# Mutations in an antibody Fv against a NIPSNAP domain-containing protein

Target, a NIPSNAP domain-containing protein: MIHQLRIYEIFEHNKSAFHARFRDHAQRIMRKYGFEIVSMWEANSSQRTEFVYLLTWPDEVTKNAAWAKFMADEEWKEIKRVTSAEHGDLVGSIEDRVLVPTDYSPAFPGSS

Starting Fv: VH: EVTLKESGPALVKPTQTLTLTCTFSGFSLSTSNMGFGWIRQPPGKALEWLANIYYFDEKVYNPSLKNRLTISKDTSKNQVVLTMTNMDPVDTATYYCARVLWASFPVWGQGTMVTVSS VL: DIQMTQSPSSLSASVGDRVTITCLASEDISLFLAWYQQKPGKAPKLLIYAASYLQSGVPSRFSGSGSGTDYTLTISSLQPEDFATYYCQQSFLNIFTFGGGTKVEIK

Structure prediction before any mutation:
């Protein structure tokens, strides 16, 4: 079991459109391909606004295959085209980290 | 550990609406991102998936039964509820609730038998 | 709709035998396949998820393999407690379909 931490740069002027796209479309389409979101957050710093979410996977091979399927999904590609045309870019830079539990990492509540 | 228990009527008459409740323990719906589903099994027959519900209230239904099913959750009671309309004797089955994770069902309730007869 | 054809519908085998159960999907399900064991009067138990991953607490004699449309559950050395009905389940695009089941009897 591994985790994947995703950190998106998002923008104050159109973040409501970002959240609508993620809440109403991205998460549903991700689930088609076996994505499991542990939790998600907004974060603010003096430099930028961020959307942060944590995924859980059986392993990295399953993660890579699922991401390839999600990125190729025709409904998702169309939603990104339409929302980008209407609102501009909703996502800036993306940071991605694969996380492996330590021997002393506590389990998440209800994760077993 | 997560445990689940189904509850509802043992006997339903044809055309009536069935309401089943799944009660959870070992976690809280309000603090955990979990998905749950309902599966049924007629006596001596194969399993049939009915519906899933996820943390963000996303609902997915078996397409062949979609017009008869409603799934919902009550996070304050740690419950998921399935409603199935227009019951028929062919709907006689054991009904299970289960947790869904990575597109599979790792935890099941014990099941509740529902008989549909006049 | 994706159809799952599970075979055989039943089999008999001796303790120590290698047992193979097959599921065929009507279209490519891209490893979205799970295997379950069900004993009489009990709820199903997850054995294998994502085609080949062993669920925690499941004996290592159980293994899953396959890709595309063709998937296999293997029991490498059948034990007396493996008498049960086995089901496959596909979940591609978040729609779930179970196979018809395979009843395994121990001689």

The site spans helical residues including Arg28, Arg31, Lys32, Tyr33 and Lys69, strand residues such as Val38, Met40 and Trp57, and loop residues such as Glu36, Pro58 and Gly110. Numbering is sequential along each chain. Binder residues are marked VH or VL, and unmarked residues are the target's.

Structures and outcomes here are a computer model's plausible guesses, not measurements. Each variant is built on and compared with the incumbent, the best design so far.

## VL F32L

Suppose I introduce VL F32L. What happens to binding?

Prediction: Binding increases, and this variant becomes the incumbent. Leucine rests against Tyr33 as phenylalanine did. Elsewhere, VL Asp28 gains a salt bridge with Lys69 and VH Asn33 a hydrogen bond to the Val38 backbone, so the smaller side chain may let the Fv settle better.

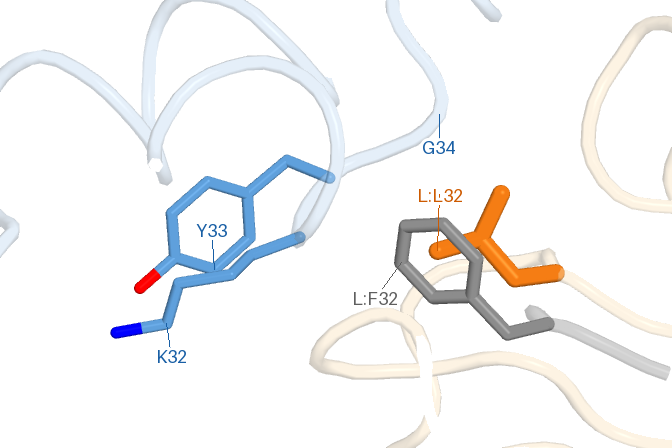
VL F32L beside Lys32, Tyr33 and Gly34, with the old side chain gray, the new one orange and target residues blue. Each close-up shows one of several predicted models, with close polar atoms joined by dashes; the text counts only contacts that most of the models share.

## VH N33V

Does VH N33V affect how the Fv binds?

Prediction: It doesn't appear to, and the incumbent stays. Valine keeps this CDR-H1 position against Val38 but drops the hydrogen bonds to the Ile37 and Val38 backbones, which seem dispensable.

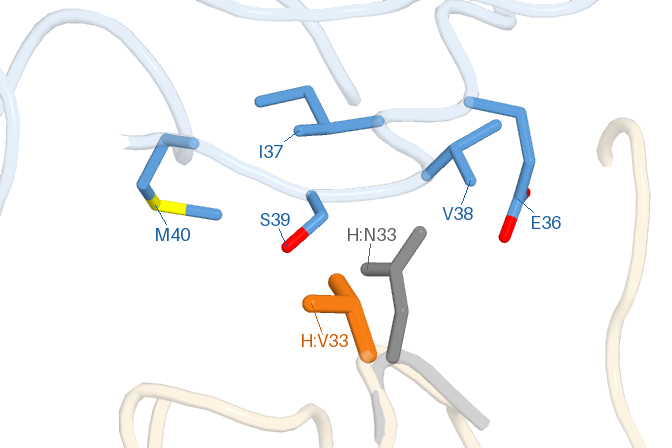
VH N33V beside Ile37 and Val38.

## VL S91R

Is complex formation favoured or disfavoured by VL S91R?

Prediction: Strongly disfavoured. The CDR-L3 serine only grazes Lys32, and with arginine the complex cannot be modelled reliably. A bulky cation may fit poorly beside that lysine.

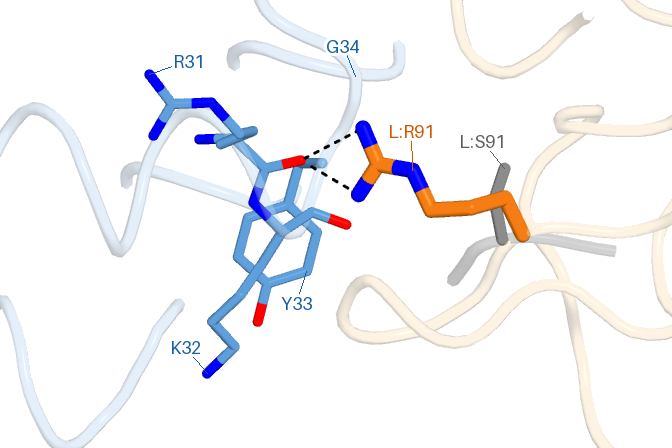
VL S91R near Arg31, Lys32 and Tyr33.

## VH Y55T

Does VH Y55T bring stronger binding than the incumbent's?

Prediction: No, binding roughly matches it. The CDR-H2 tyrosine hydrogen-bonds to Gln27 and leans on Met40, whereas threonine merely brushes Arg31. The tyrosine's contacts apparently add little.

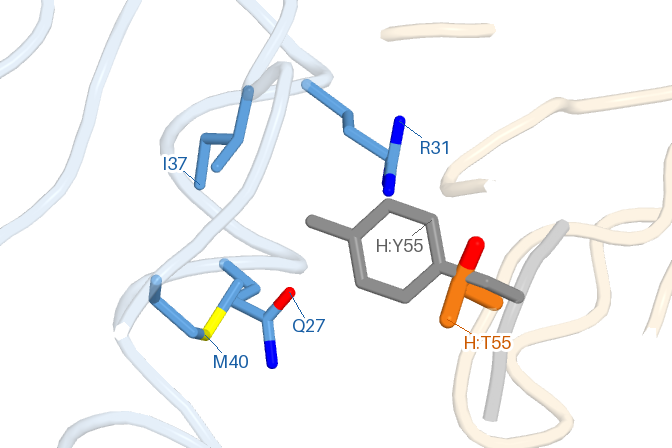
VH Y55T with Gln27, Arg31 and Met40.

## VH N33K

What does VH N33K do to the interaction?

Prediction: Nothing notable; it holds. Lysine loses asparagine's hydrogen bonds and hardly reaches Val38, while VH Trp102 loses its bond to the Thr56 backbone. The position again looks tolerant.

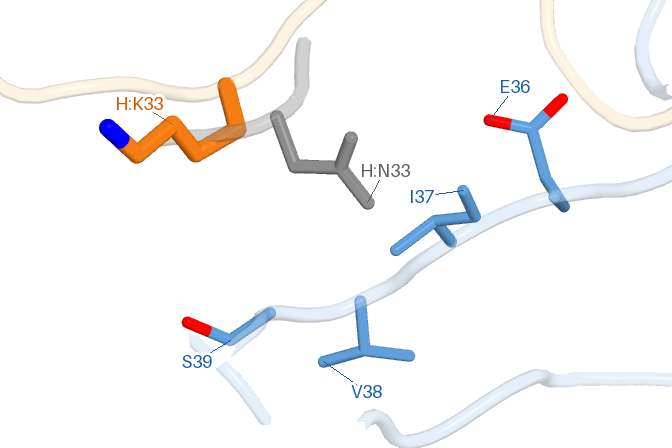
VH N33K beside Glu36, Ile37 and Val38.

## VH Y55F

If I introduce VH Y55F, what happens to binding?

Prediction: It stays about level. Without the hydroxyl that bonds to Gln27, the ring makes no lasting contact with the target. As with threonine, the loss seems to cost little.

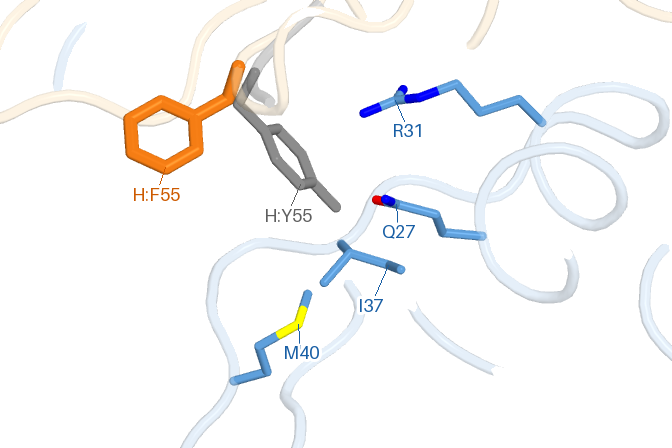
VH Y55F with Gln27, Arg31 and Met40.

## VL D28S

Does VL D28S affect binding?

Prediction: It seems to: binding weakens. The CDR-L1 aspartate pairs with Lys69, while neutral serine finds no steady partner. The missing salt bridge is the likeliest cause, though packing against Pro58 and Gly110 also diminishes.

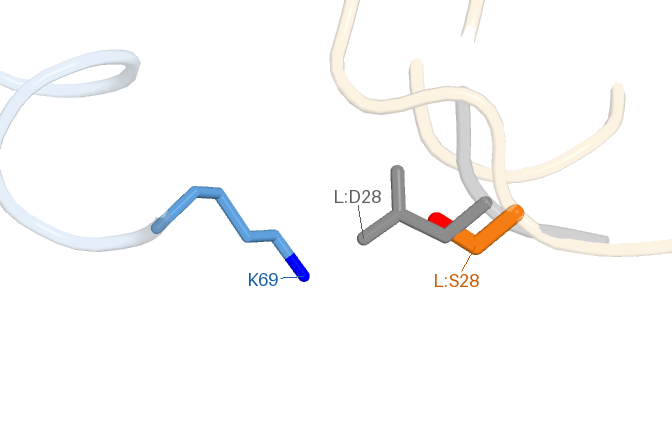
VL D28S with Lys69.

## VH S30R and VH E58K

Do VH S30R and VH E58K together favour or disfavour the complex?

Prediction: They strongly disfavour it, leaving no reliable bound arrangement. VH Ser30 has no regular contact, but VH Glu58 lies against Arg28 and forms a salt bridge with Arg31. Reversing its charge there is a plausible cause, although neither mutation is tested alone.

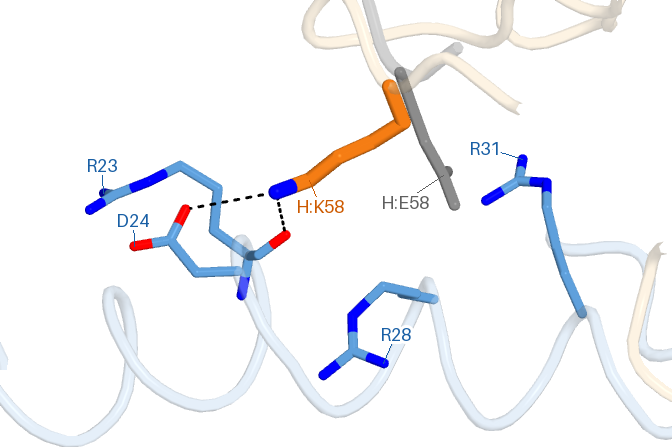
VH E58K with Arg28 and Arg31.

## VH W102V and VL N94Y

Does combining VH W102V with VL N94Y strengthen binding?

Prediction: No, binding weakens greatly, and the Fv's placement becomes uncertain. In CDR-H3, VH Trp102 contacts Met1, Glu36, Thr56, Trp57 and Pro58, a surface valine is probably too small to cover. Replacing VL Asn94 with tyrosine might also crowd its neighbour Arg31, and the effects cannot be separated.

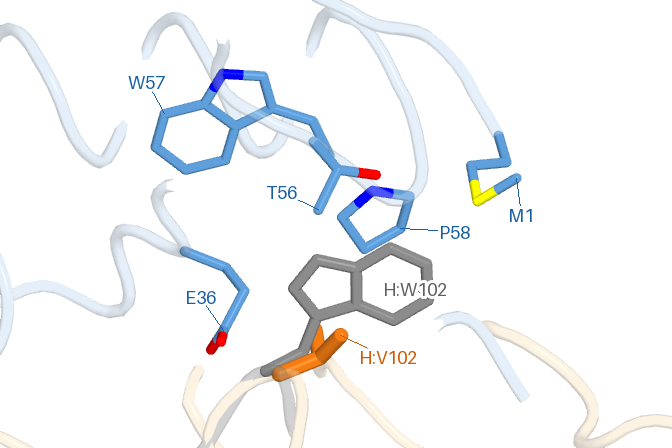
VH W102V laid onto the incumbent's pose, with Met1, Glu36, Thr56, Trp57 and Pro58.

## VH F56D

What does VH F56D do to the interaction?

Prediction: It tightens it greatly, giving a new incumbent that also carries VL F32L. The CDR-H2 phenylalanine rests on Gln27, whereas aspartate forms a salt bridge with Arg31. A carboxylate appears to suit this basic helix much better than a nonpolar ring.

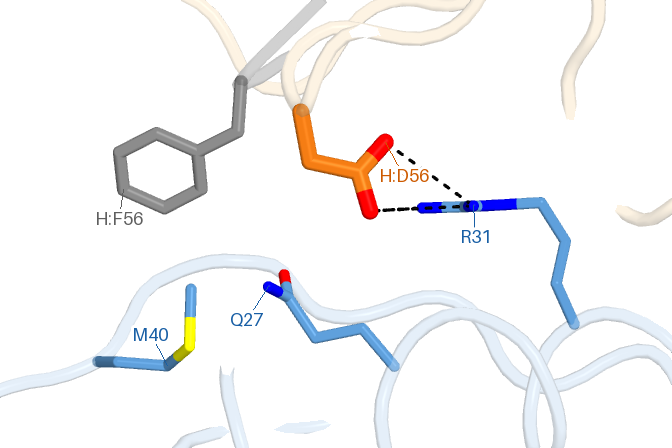
VH F56D with Gln27, Arg31 and Met40.

## VL N94D

Suppose I introduce VL N94D. How does binding respond?

Prediction: It decreases. Aspartate keeps asparagine's contact with Arg31 and also touches Lys32, but forms no salt bridge, while VH Glu58 loses its own with Arg31. The extra acid may disturb the existing charge pairing.

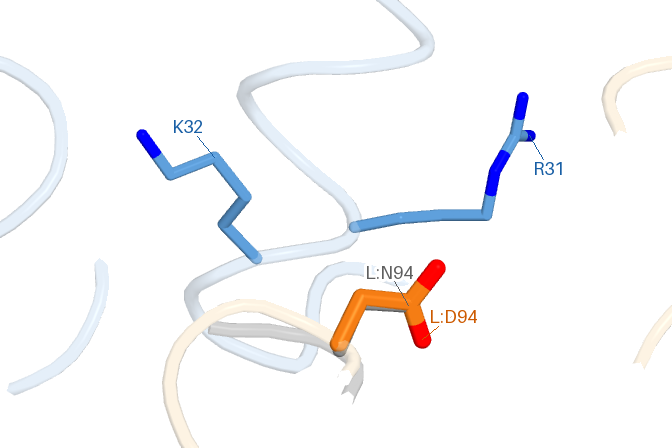
VL N94D beside Arg31 and Lys32.

## VL S30R

Does VL S30R change how the Fv binds?

Prediction: It seems to: binding weakens sharply. Serine sits against Lys69, and arginine brings a positive charge to the same spot. Repulsion probably follows, and Lys69 loses both its salt bridge with VL Asp28 and its contact with VL Phe92.

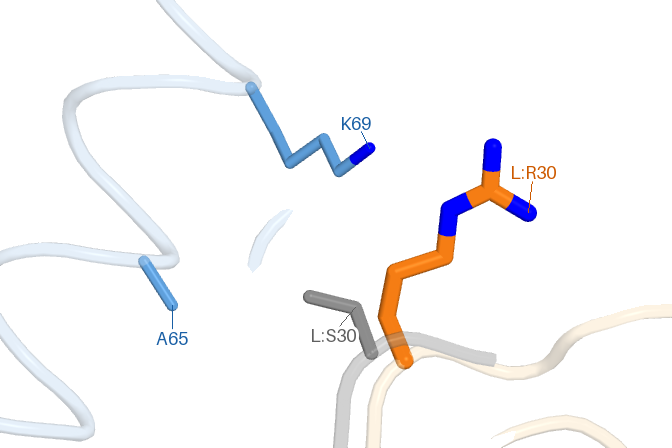
VL S30R with Ala65 and Lys69.

## VH Y54R

Is complex formation favoured or disfavoured by VH Y54R?

Prediction: Heavily disfavoured. The CDR-H2 tyrosine lies against Arg31. Arginine stays there and gains a salt bridge with Glu36, but repulsion from Arg31 appears to outweigh it.

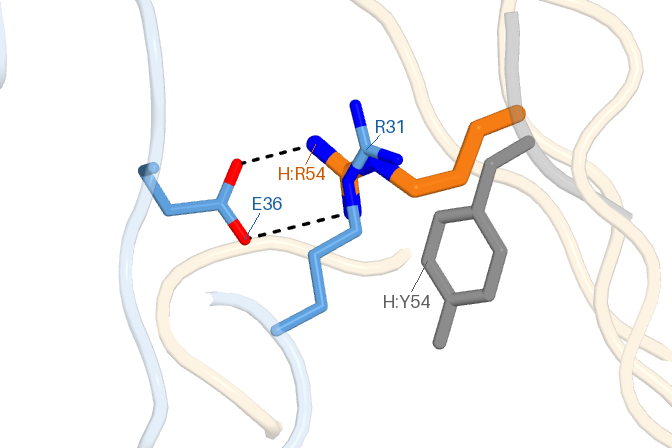
VH Y54R with Arg31 and Glu36.

## VL Y53G and VL S91G

Do VL Y53G and VL S91G bring stronger binding than the incumbent's?

Prediction: Yes, and both are carried forward. VL Gly53 in CDR-L2 gives up tyrosine's contacts with Pro58 and Asp59, VL Gly91 skims Lys32 as serine did, and VL Leu32 now reaches Gly34. These contacts do not clearly explain the gain, and neither mutation can take sole credit.

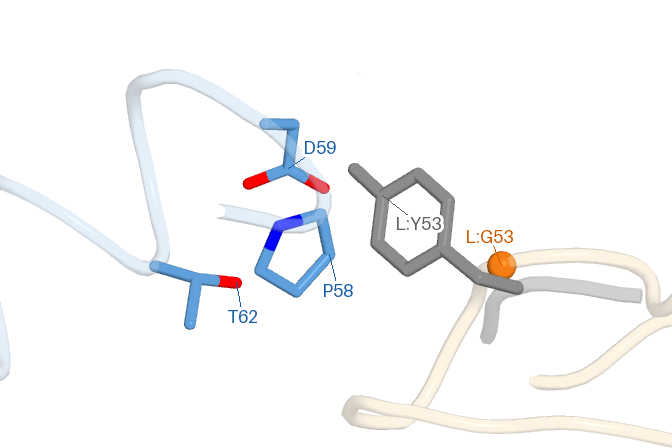
VL Y53G with Pro58, Asp59 and Thr62.

## VH L101D and VL L32I

What do VH L101D and VL L32I do to the interaction?

Prediction: They loosen it. VH Leu101 rests on Glu36, where aspartate sets acid against acid. VL Ile32 keeps the Tyr33 contact but loses Gly34. Either mutation, or both, could be responsible.

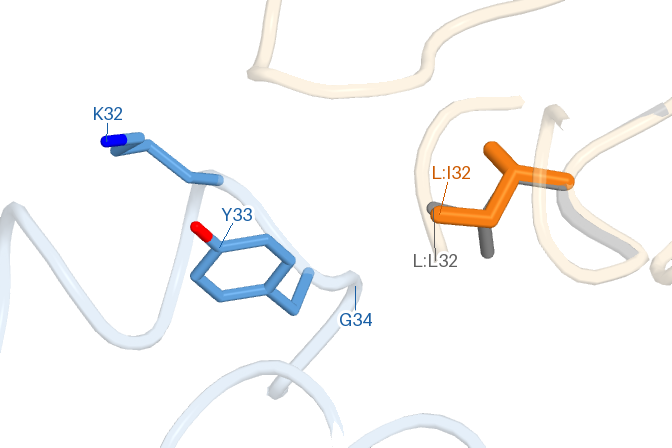
VL L32I beside Lys32, Tyr33 and Gly34.

## Which design comes out best?

The last incumbent carries VH F56D with VL F32L, Y53G and S91G, and is predicted to bind far better than the starting Fv.

Its sequence: VH: EVTLKESGPALVKPTQTLTLTCTFSGFSLSTSNMGFGWIRQPPGKALEWLANIYYDDEKVYNPSLKNRLTISKDTSKNQVVLTMTNMDPVDTATYYCARVLWASFPVWGQGTMVTVSS VL: DIQMTQSPSSLSASVGDRVTITCLASEDISLLLAWYQQKPGKAPKLLIYAASGLQSGVPSRFSGSGSGTDYTLTISSLQPEDFATYYCQQGFLNIFTFGGGTKVEIK

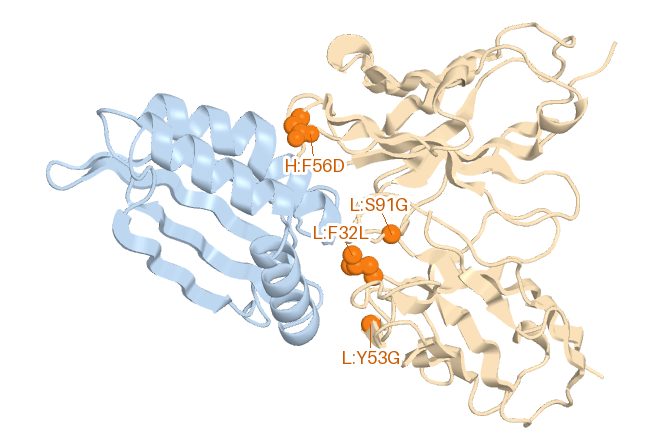
The final complex, with the target pale blue, the Fv pale orange and side chains that differ from the start as orange spheres.

## What does this target want from a binder?

The predictions favour well-placed acids facing the basic helices: VH Asp56 and probably VH Glu58 at Arg31, and VL Asp28 at Lys69. Beside them they favour uncharged residues, namely aromatic VH Tyr54, small VL Ser30 and polar VL Asn94.

For packing, they favour VL Leu32 on Tyr33 and, judging only from paired mutations, a large aromatic at VH 102, a nonpolar residue at VH 101 and glycines at VL 53 and 91. VH 33 and 55 tolerate the replacements tried.

They argue most strongly against positive charge near Arg31, Lys32 or Lys69. Acids do not help everywhere, however: aspartate at VL 94 lowers predicted binding, and one facing Glu36 is probably best avoided too.